# Designing a minibinder for molybdopterin-guanine dinucleotide biosynthesis protein B

The target is bacterial molybdopterin-guanine dinucleotide biosynthesis protein B.

Target sequence: MTKIKAKVPIIGFSAYSGTGKTTLLLKIIPLLKKRGFEVGVIKHAHHTFEIDQPGKDSFEIRKAGASQMLISSKTRWALMVEQEKEKQEKRLEEYIAQLDQDKLDIILVEGFKSEAIPKIELHRPSLNHPLIYEDDDSVIAVATDAPLNNKTTLPILDLNNHKAITDFIIEIINKK

Starting binder: SEDEFYEAQRALLRALELAVEAGDREAAERFLERAAENMIRLEGKLDLLSRAPLERRARKFYSEEEFDALIEEVRRRLQ

Computed backbone of the complex, before any changes:
Amino acid sequence: MTKIKAKVPIIGFSAYSGTGKTTLLLKIIPLLKKRGFEVGVIKHAHHTFEIDQPGKDSFEIRKAGASQMLISSKTRWALMVEQEKEKQEKRLEEYIAQLDQDKLDIILVEGFKSEAIPKIELHRPSLNHPLIYEDDDSVIAVATDAPLNNKTTLPILDLNNHKAITDFIIEIINKK
Amino acid sequence: SEDEFYEAQRALLRALELAVEAGDREAAERFLERAAENMIRLEGKLDLLSRAPLERRARKFYSEEEFDALIEEVRRRLQ
């Protein structure tokens, strides 16, 4: 099994539920944008999701059975693809291929825990979860809101210092 | 101010991107040099201005080695 190939750096975020993955992404993406980086994001949703609302034309057309729905405006577009129920979910690499990587500087990934991509672990010791890096060699740093009980050689980041986490990500981009 | 420098840099990055899309190598080089100057002048003074957004946008006209040479020339000039 080869590692996932992409034209730009990929960084994942791993955390137990309730630790704040989405909250962190909402804080660091604007900081990256401010510094001139174009950011792509891939998020794995654990449940069926809807992007549009009942009563909208796009929703009604999809419910009528469209296999693919492209909606566009002057400022954005979106493609919705209905996937067949399969025994096997698609791999992260297939979704990375859907992004226009020539216009991105980095791809951030939320979810896809089994994929071997470089990851930042988010940890809050007060939640009493195990440390993910002990069982996942792809973790490259731990962002924590309190001292860790365990020794590690991994970089330790302050989960509440969004600037420092952003700087760490930029250093990874700079290294290629 | 710090925000003004970031805004100027983003404007230069957009101008560089547009010049590259238009095939205007001379304009692209000028915008790239200005953006590199800003980045280098602020090393250590502002939080990280990365070379990666410059390199990505210049890639159509500049190999990695040519880009590295440009950065070192600007750095030498500003010493």

All structures and outcomes here are computed predictions, untested by experiment.

## Leu42Val

Gain, loss or no change from the binder replacement Leu42Val?

Prediction: A large gain, making this the running best.

Neither side chain, in helix 2, touches the target steadily. Elsewhere, binder Leu48 gains packing against target Asp167, while binder Tyr6 and Asp47 lose contact with target Lys34 and Lys163, respectively. The smaller valine may act indirectly, by changing how the binder settles.

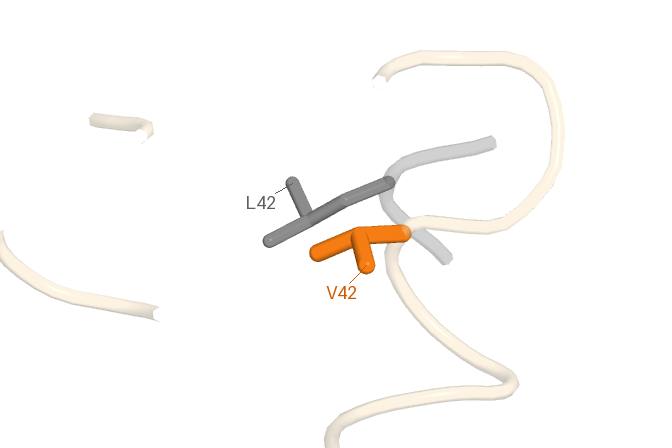
Leu42Val, with the old side chain gray and the new one orange; target residues, blue in these close-ups, are too distant to appear. Each close-up shows one of several predicted models, with close polar atoms joined by dashes; the text counts only contacts that most of the models share.

## Leu70Val

What impact does Leu70Val have on binding strength?

Prediction: Binding strength falls sharply.

Position 70, in helix 4, has no lasting target contact either way. Binder Tyr6 and Leu49 lose hydrogen bonds to target Arg35 and Asn174, respectively, although binder Asp47 gains a salt bridge to Arg35. Leucine's bulk may support the fold.

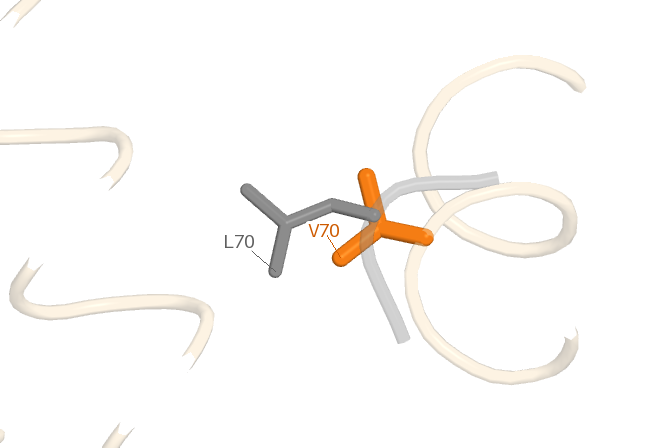
Leu70Val, with no target residue close enough to draw.

## Glu73Arg

True or false: Glu73Arg would boost affinity for the target?

Prediction: False; affinity goes down.

This charge reversal in helix 4 also lies off the interface. Binder Tyr6 trades its hydrogen bond to target Arg35 for packing on Lys34, and binder Asp47 gains a salt bridge to target Lys163. These mixed changes do not clearly explain the decline.

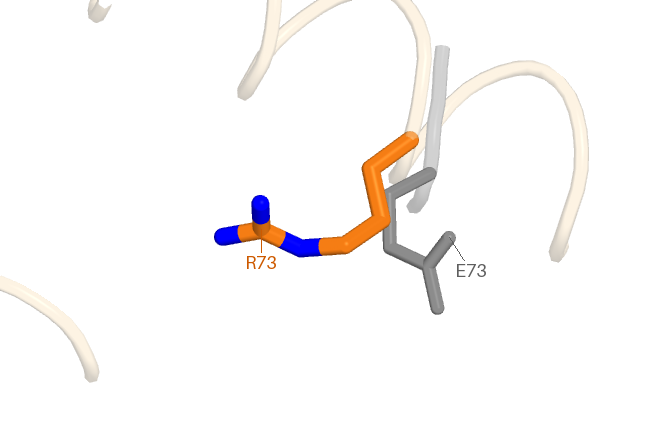
Glu73Arg, with no target residue in range.

## Arg10Gln, Ser50Asn and Arg56Ile

How do Arg10Gln, Ser50Asn and Arg56Ile together change affinity?

Prediction: They probably lower it greatly.

In the running best, binder Arg10 in helix 1 hydrogen-bonds to the backbone of target Lys34, and binder Ser50, in a loop, contacts target Phe37 and Asn174. Binder Arg56 in helix 3 hydrogen-bonds to the target backbone from Asp102 to Leu104 and pairs with Asp105, which isoleucine cannot do. The variant has no reliable placement, and no single replacement can be blamed.

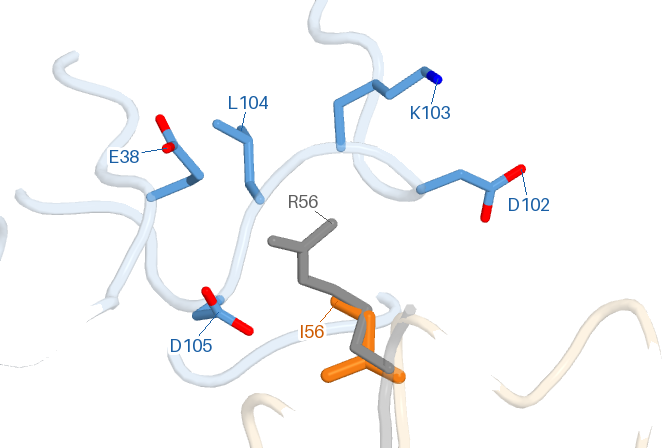
Arg56Ile laid onto the earlier design's pose, beside target Glu38, Asp102, Lys103, Leu104 and Asp105.

## Glu21Phe

Is Glu21Phe a gain, a loss or no change?

Prediction: A large loss.

Binder Glu21, in helix 1, forms a salt bridge with target Lys103. Phenylalanine offers a greasy ring instead of a complementary charge, which may be why the binding arrangement becomes uncertain.

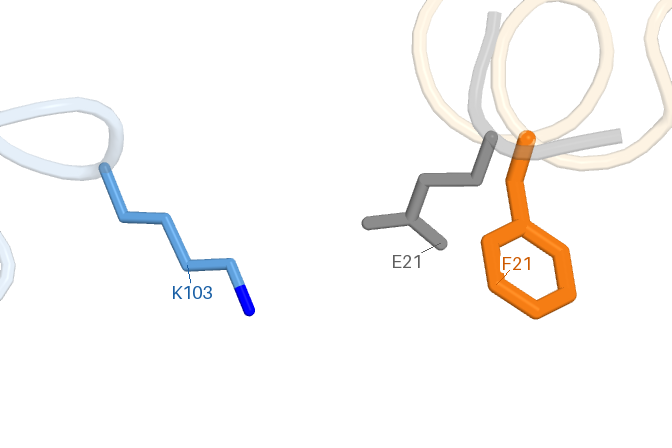
Glu21Phe beside target Lys103.

## Tyr6Arg

What does Tyr6Arg do to binding strength?

Prediction: Binding strength decreases steeply.

Binder Tyr6, in helix 1, rests against target Arg35 and hydrogen-bonds to it. With arginine, no dependable complex emerges. Losing the aromatic ring may matter, as may adding positive charge near target Lys34 and Arg35.

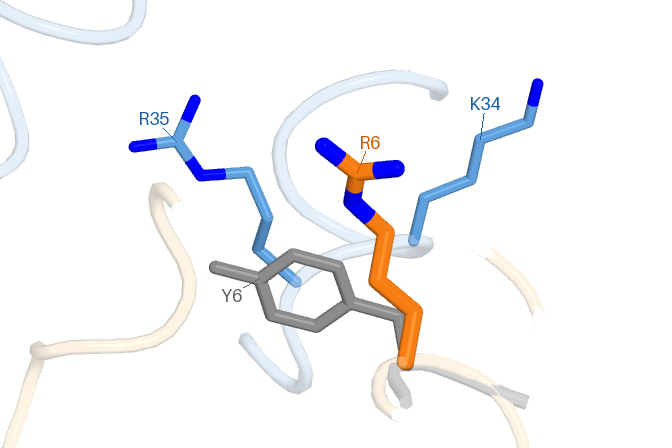
Tyr6Arg beside target Lys34 and Arg35.

## Arg34Glu, Leu46Ile and Ser50Pro

True or false: Arg34Glu, Leu46Ile and Ser50Pro together would raise affinity?

Prediction: True, affinity goes up, and all three carry forward into the running best.

Binder position 34, in helix 2, stays off the interface, while the new Ile46 in the loop just grazes target Asn174. Binder Pro50 gives up serine's hydrogen bond to Asn174 but lies against target Arg35 as well as Phe37, and its ring may stiffen the loop.

Binder Glu43 also gains salt bridges to target Arg35 and Lys163, while binder Tyr6 shifts toward target Lys34 and binder Arg10 lets go of it. The credit belongs to the combination.

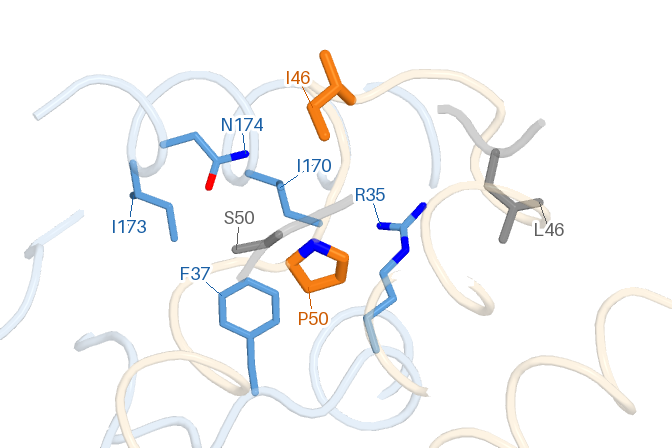
Ser50Pro and Leu46Ile near target Arg35, Phe37, Ile170, Ile173 and Asn174.

## Tyr6Asp, Asp47Thr and Pro53Asn

How does combining Tyr6Asp, Asp47Thr and Pro53Asn affect affinity?

Prediction: It probably lowers it substantially.

Beforehand, binder Tyr6 leans on target Lys34, and the backbone of binder Asp47 hydrogen-bonds to target Asn174. Binder Pro53, in helix 3, sits against target Gly36, Phe37 and Asp105. The variant cannot be placed with confidence. Swapping rings for small polar groups plausibly costs packing, though the individual effects are unresolved.

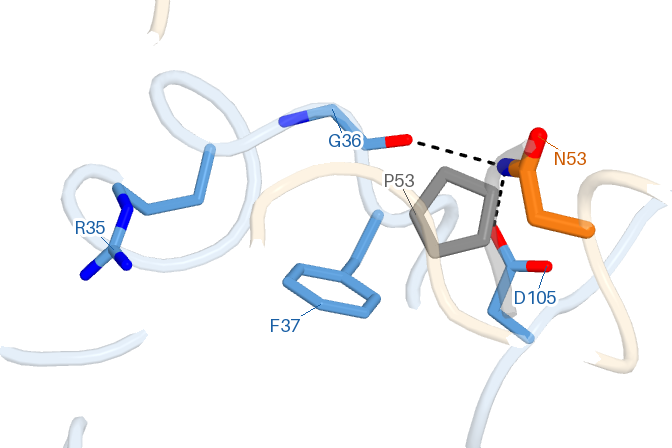
Pro53Asn near target Arg35, Gly36, Phe37 and Asp105.

## Arg56Tyr

Does Arg56Tyr bring a gain, a loss or no change?

Prediction: A heavy loss.

Binder Arg56 lies along target Glu38 and Lys103 and forms a salt bridge with Asp105. Tyrosine instead touches target Val8, Pro9 and Asp105 without pairing charges. Binder Arg57 picks up the bridge to Asp105, but binder Glu43 loses its bridge to target Lys163. This acidic patch seems to prefer a long, positive side chain at position 56.

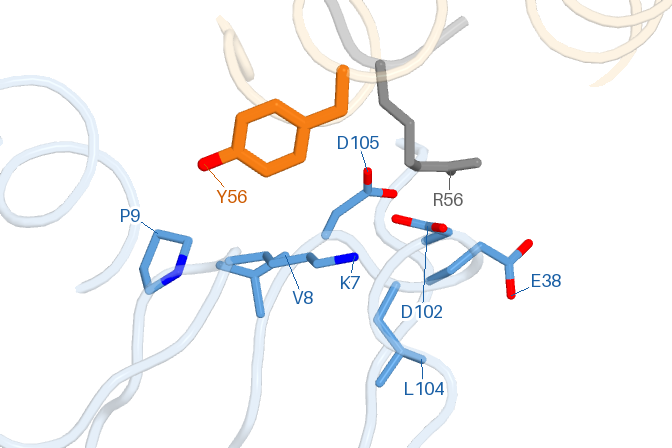
Arg56Tyr among target Lys7, Val8, Pro9, Glu38, Asp102, Leu104 and Asp105.

## Glu43Tyr

What is the effect of Glu43Tyr on binding strength?

Prediction: Binding strength drops markedly.

Binder Glu43, in helix 2, bridges target Arg35 and Lys163, despite the like charge of target Asp167 nearby. Tyrosine merely rests on Arg35. The lost attraction apparently outweighs any relief from repulsion.

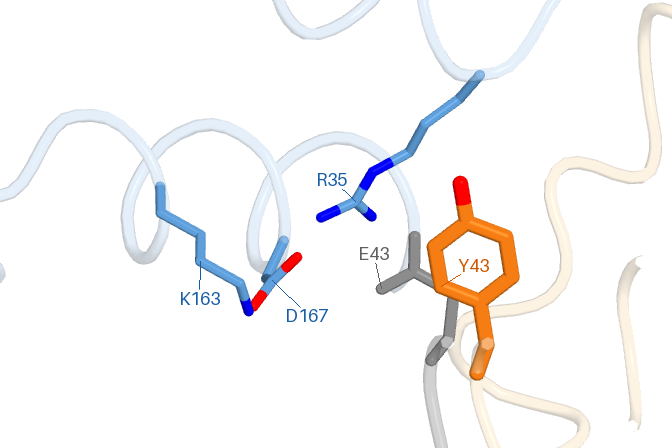
Glu43Tyr near target Arg35, Lys163 and Asp167.

## Leu48Met, Glu55Gln and Arg59Lys

True or false: combining Leu48Met, Glu55Gln and Arg59Lys would improve affinity?

Prediction: False; affinity falls a long way.

In the binder's loop, Leu48 lies against target Asp167 and Glu171, whereas methionine keeps only Asp167. In helix 3, neutral Gln55 loses glutamate's salt bridge to target Lys176, and position 59 only brushes target Asp102 either way. Binder Glu43 also loses its link to target Lys163. These conservative swaps may add up, but their shares cannot be separated.

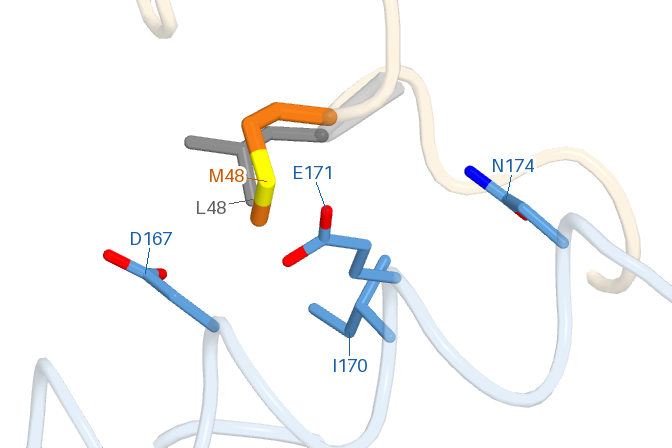
Leu48Met near target Asp167, Ile170, Glu171 and Asn174.

## Pro53Trp

How does Pro53Trp change affinity?

Prediction: It probably lowers it severely.

Binder Pro53 nestles against target Gly36, Phe37 and Asp105. With tryptophan, the modelled arrangement is unreliable. Since the design containing asparagine here also fares poorly, proline's compact, rigid shape may matter more than hydrophobicity alone.

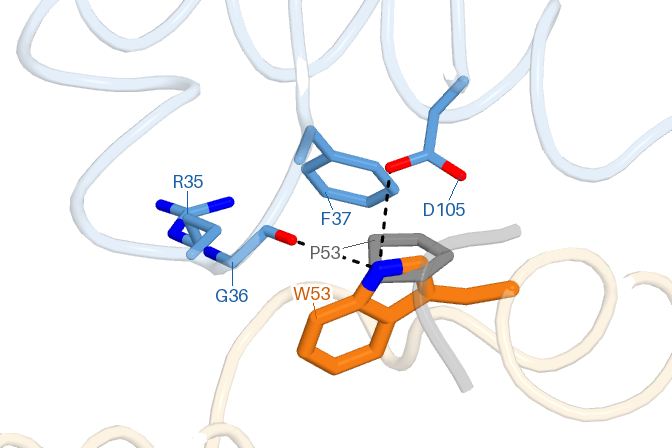
Pro53Trp near target Arg35, Gly36, Phe37 and Asp105.

## Arg51Glu

Gain, loss or no change from Arg51Glu?

Prediction: A large loss.

Binder Arg51, in helix 3, lies against target Asn174, which the shorter glutamate hardly reaches. Binder Arg56 gains contact with target Leu104, and binder Lys45 loses its salt bridge to target Glu171. Reduced packing or the reversed charge could contribute, but the contacts do not fully explain so large a drop.

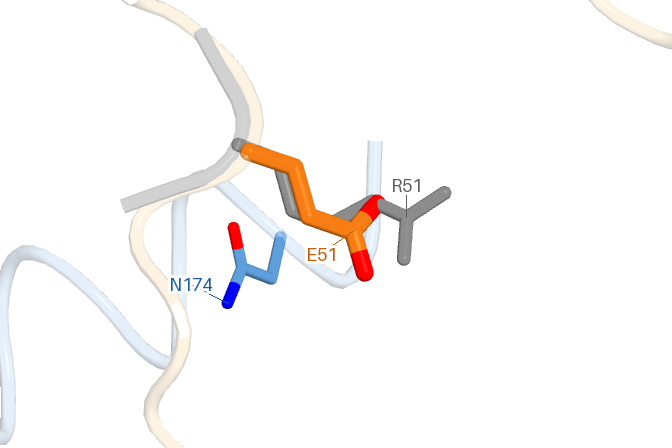
Arg51Glu beside target Asn174.

## Asp47Pro, Leu48Tyr and Pro50Ala

What impact do Asp47Pro, Leu48Tyr and Pro50Ala have on binding strength?

Prediction: Binding strength decreases greatly.

All three sit in the binder's loop. Pro47 loses the backbone hydrogen bond to target Asn174, Tyr48 keeps leucine's partners, and Ala50 retains target Phe37 but loses Arg35. Binder Glu43 loses its salt bridges, and new contacts from binder Arg10, Arg56 and Lys60 do not compensate. Together, the replacements may reshape the loop.

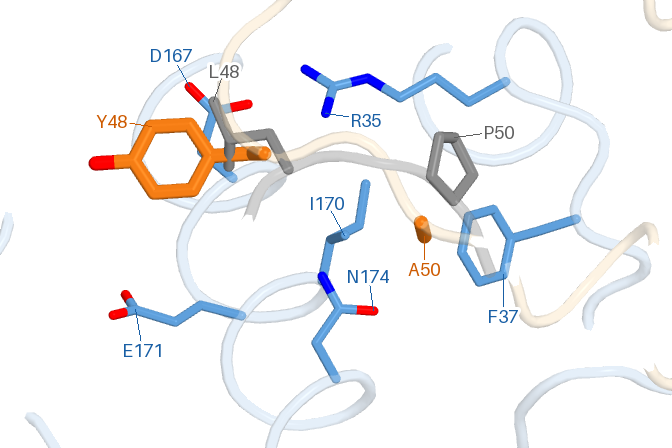
Leu48Tyr and Pro50Ala near target Arg35, Phe37, Asp167, Ile170, Glu171 and Asn174.

## Lys45Ser

True or false: Lys45Ser would boost affinity?

Prediction: True, affinity goes up, and this becomes the running best.

Binder Lys45, in the loop, forms a salt bridge with target Glu171, while serine makes no stable contact. The contacts do not explain the gain, though a small residue may suit the loop's shape.

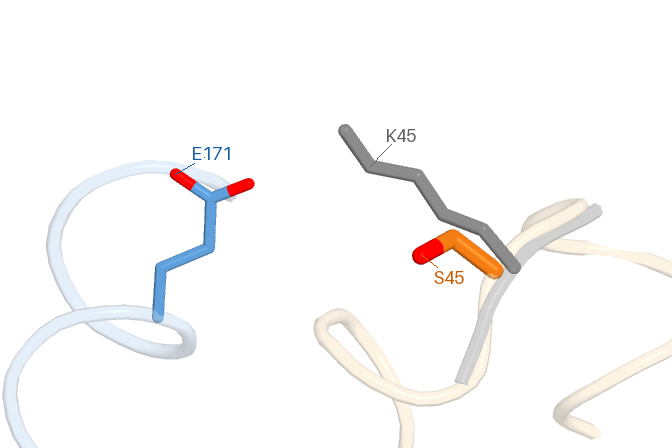
Lys45Ser beside target Glu171.

## The overall best design

The best design carries Arg34Glu, Leu42Val, Lys45Ser, Leu46Ile and Ser50Pro. It is predicted to bind far better than the starting binder, with a confidently modelled interface.

Final binder: SEDEFYEAQRALLRALELAVEAGDREAAERFLEEAAENMIRVEGSIDLLPRAPLERRARKFYSEEEFDALIEEVRRRLQ

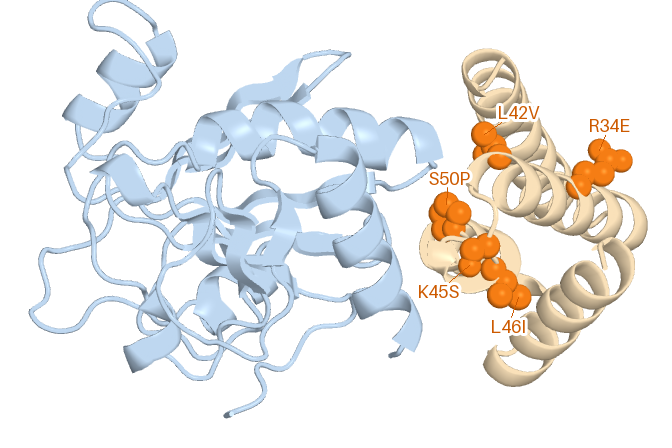
The final complex, with the target pale blue, the binder pale orange and the changed side chains as orange spheres.

## What this target wants

The predictions favor complementary charges at binder positions 43 and 56: glutamate facing target Arg35 and Lys163, and arginine facing target Asp105. They also favor compact Pro53 against target Gly36 and Phe37, aromatic Tyr6 beside target Lys34, and long Arg51 against target Asn174. Keeping binder Glu21 is preferred too, although its bridge to target Lys103 is absent from the final interface.

In the binder's loop, the best model has Leu48 against target Asp167 and Glu171, Pro50 against target Arg35 and Phe37, and backbone hydrogen bonds from Asp47 and Leu49 to target Asn174. These positions are tested only in combinations, if at all, so their preferences are less certain.

The predictions argue against aromatic replacements at binder positions 21, 43, 53 and 56, arginine at 6, and charge reversals at 51 and 73. Away from direct contact, they favor Val42, Ser45 and Leu70, so side chains that do not touch the target deserve attention too.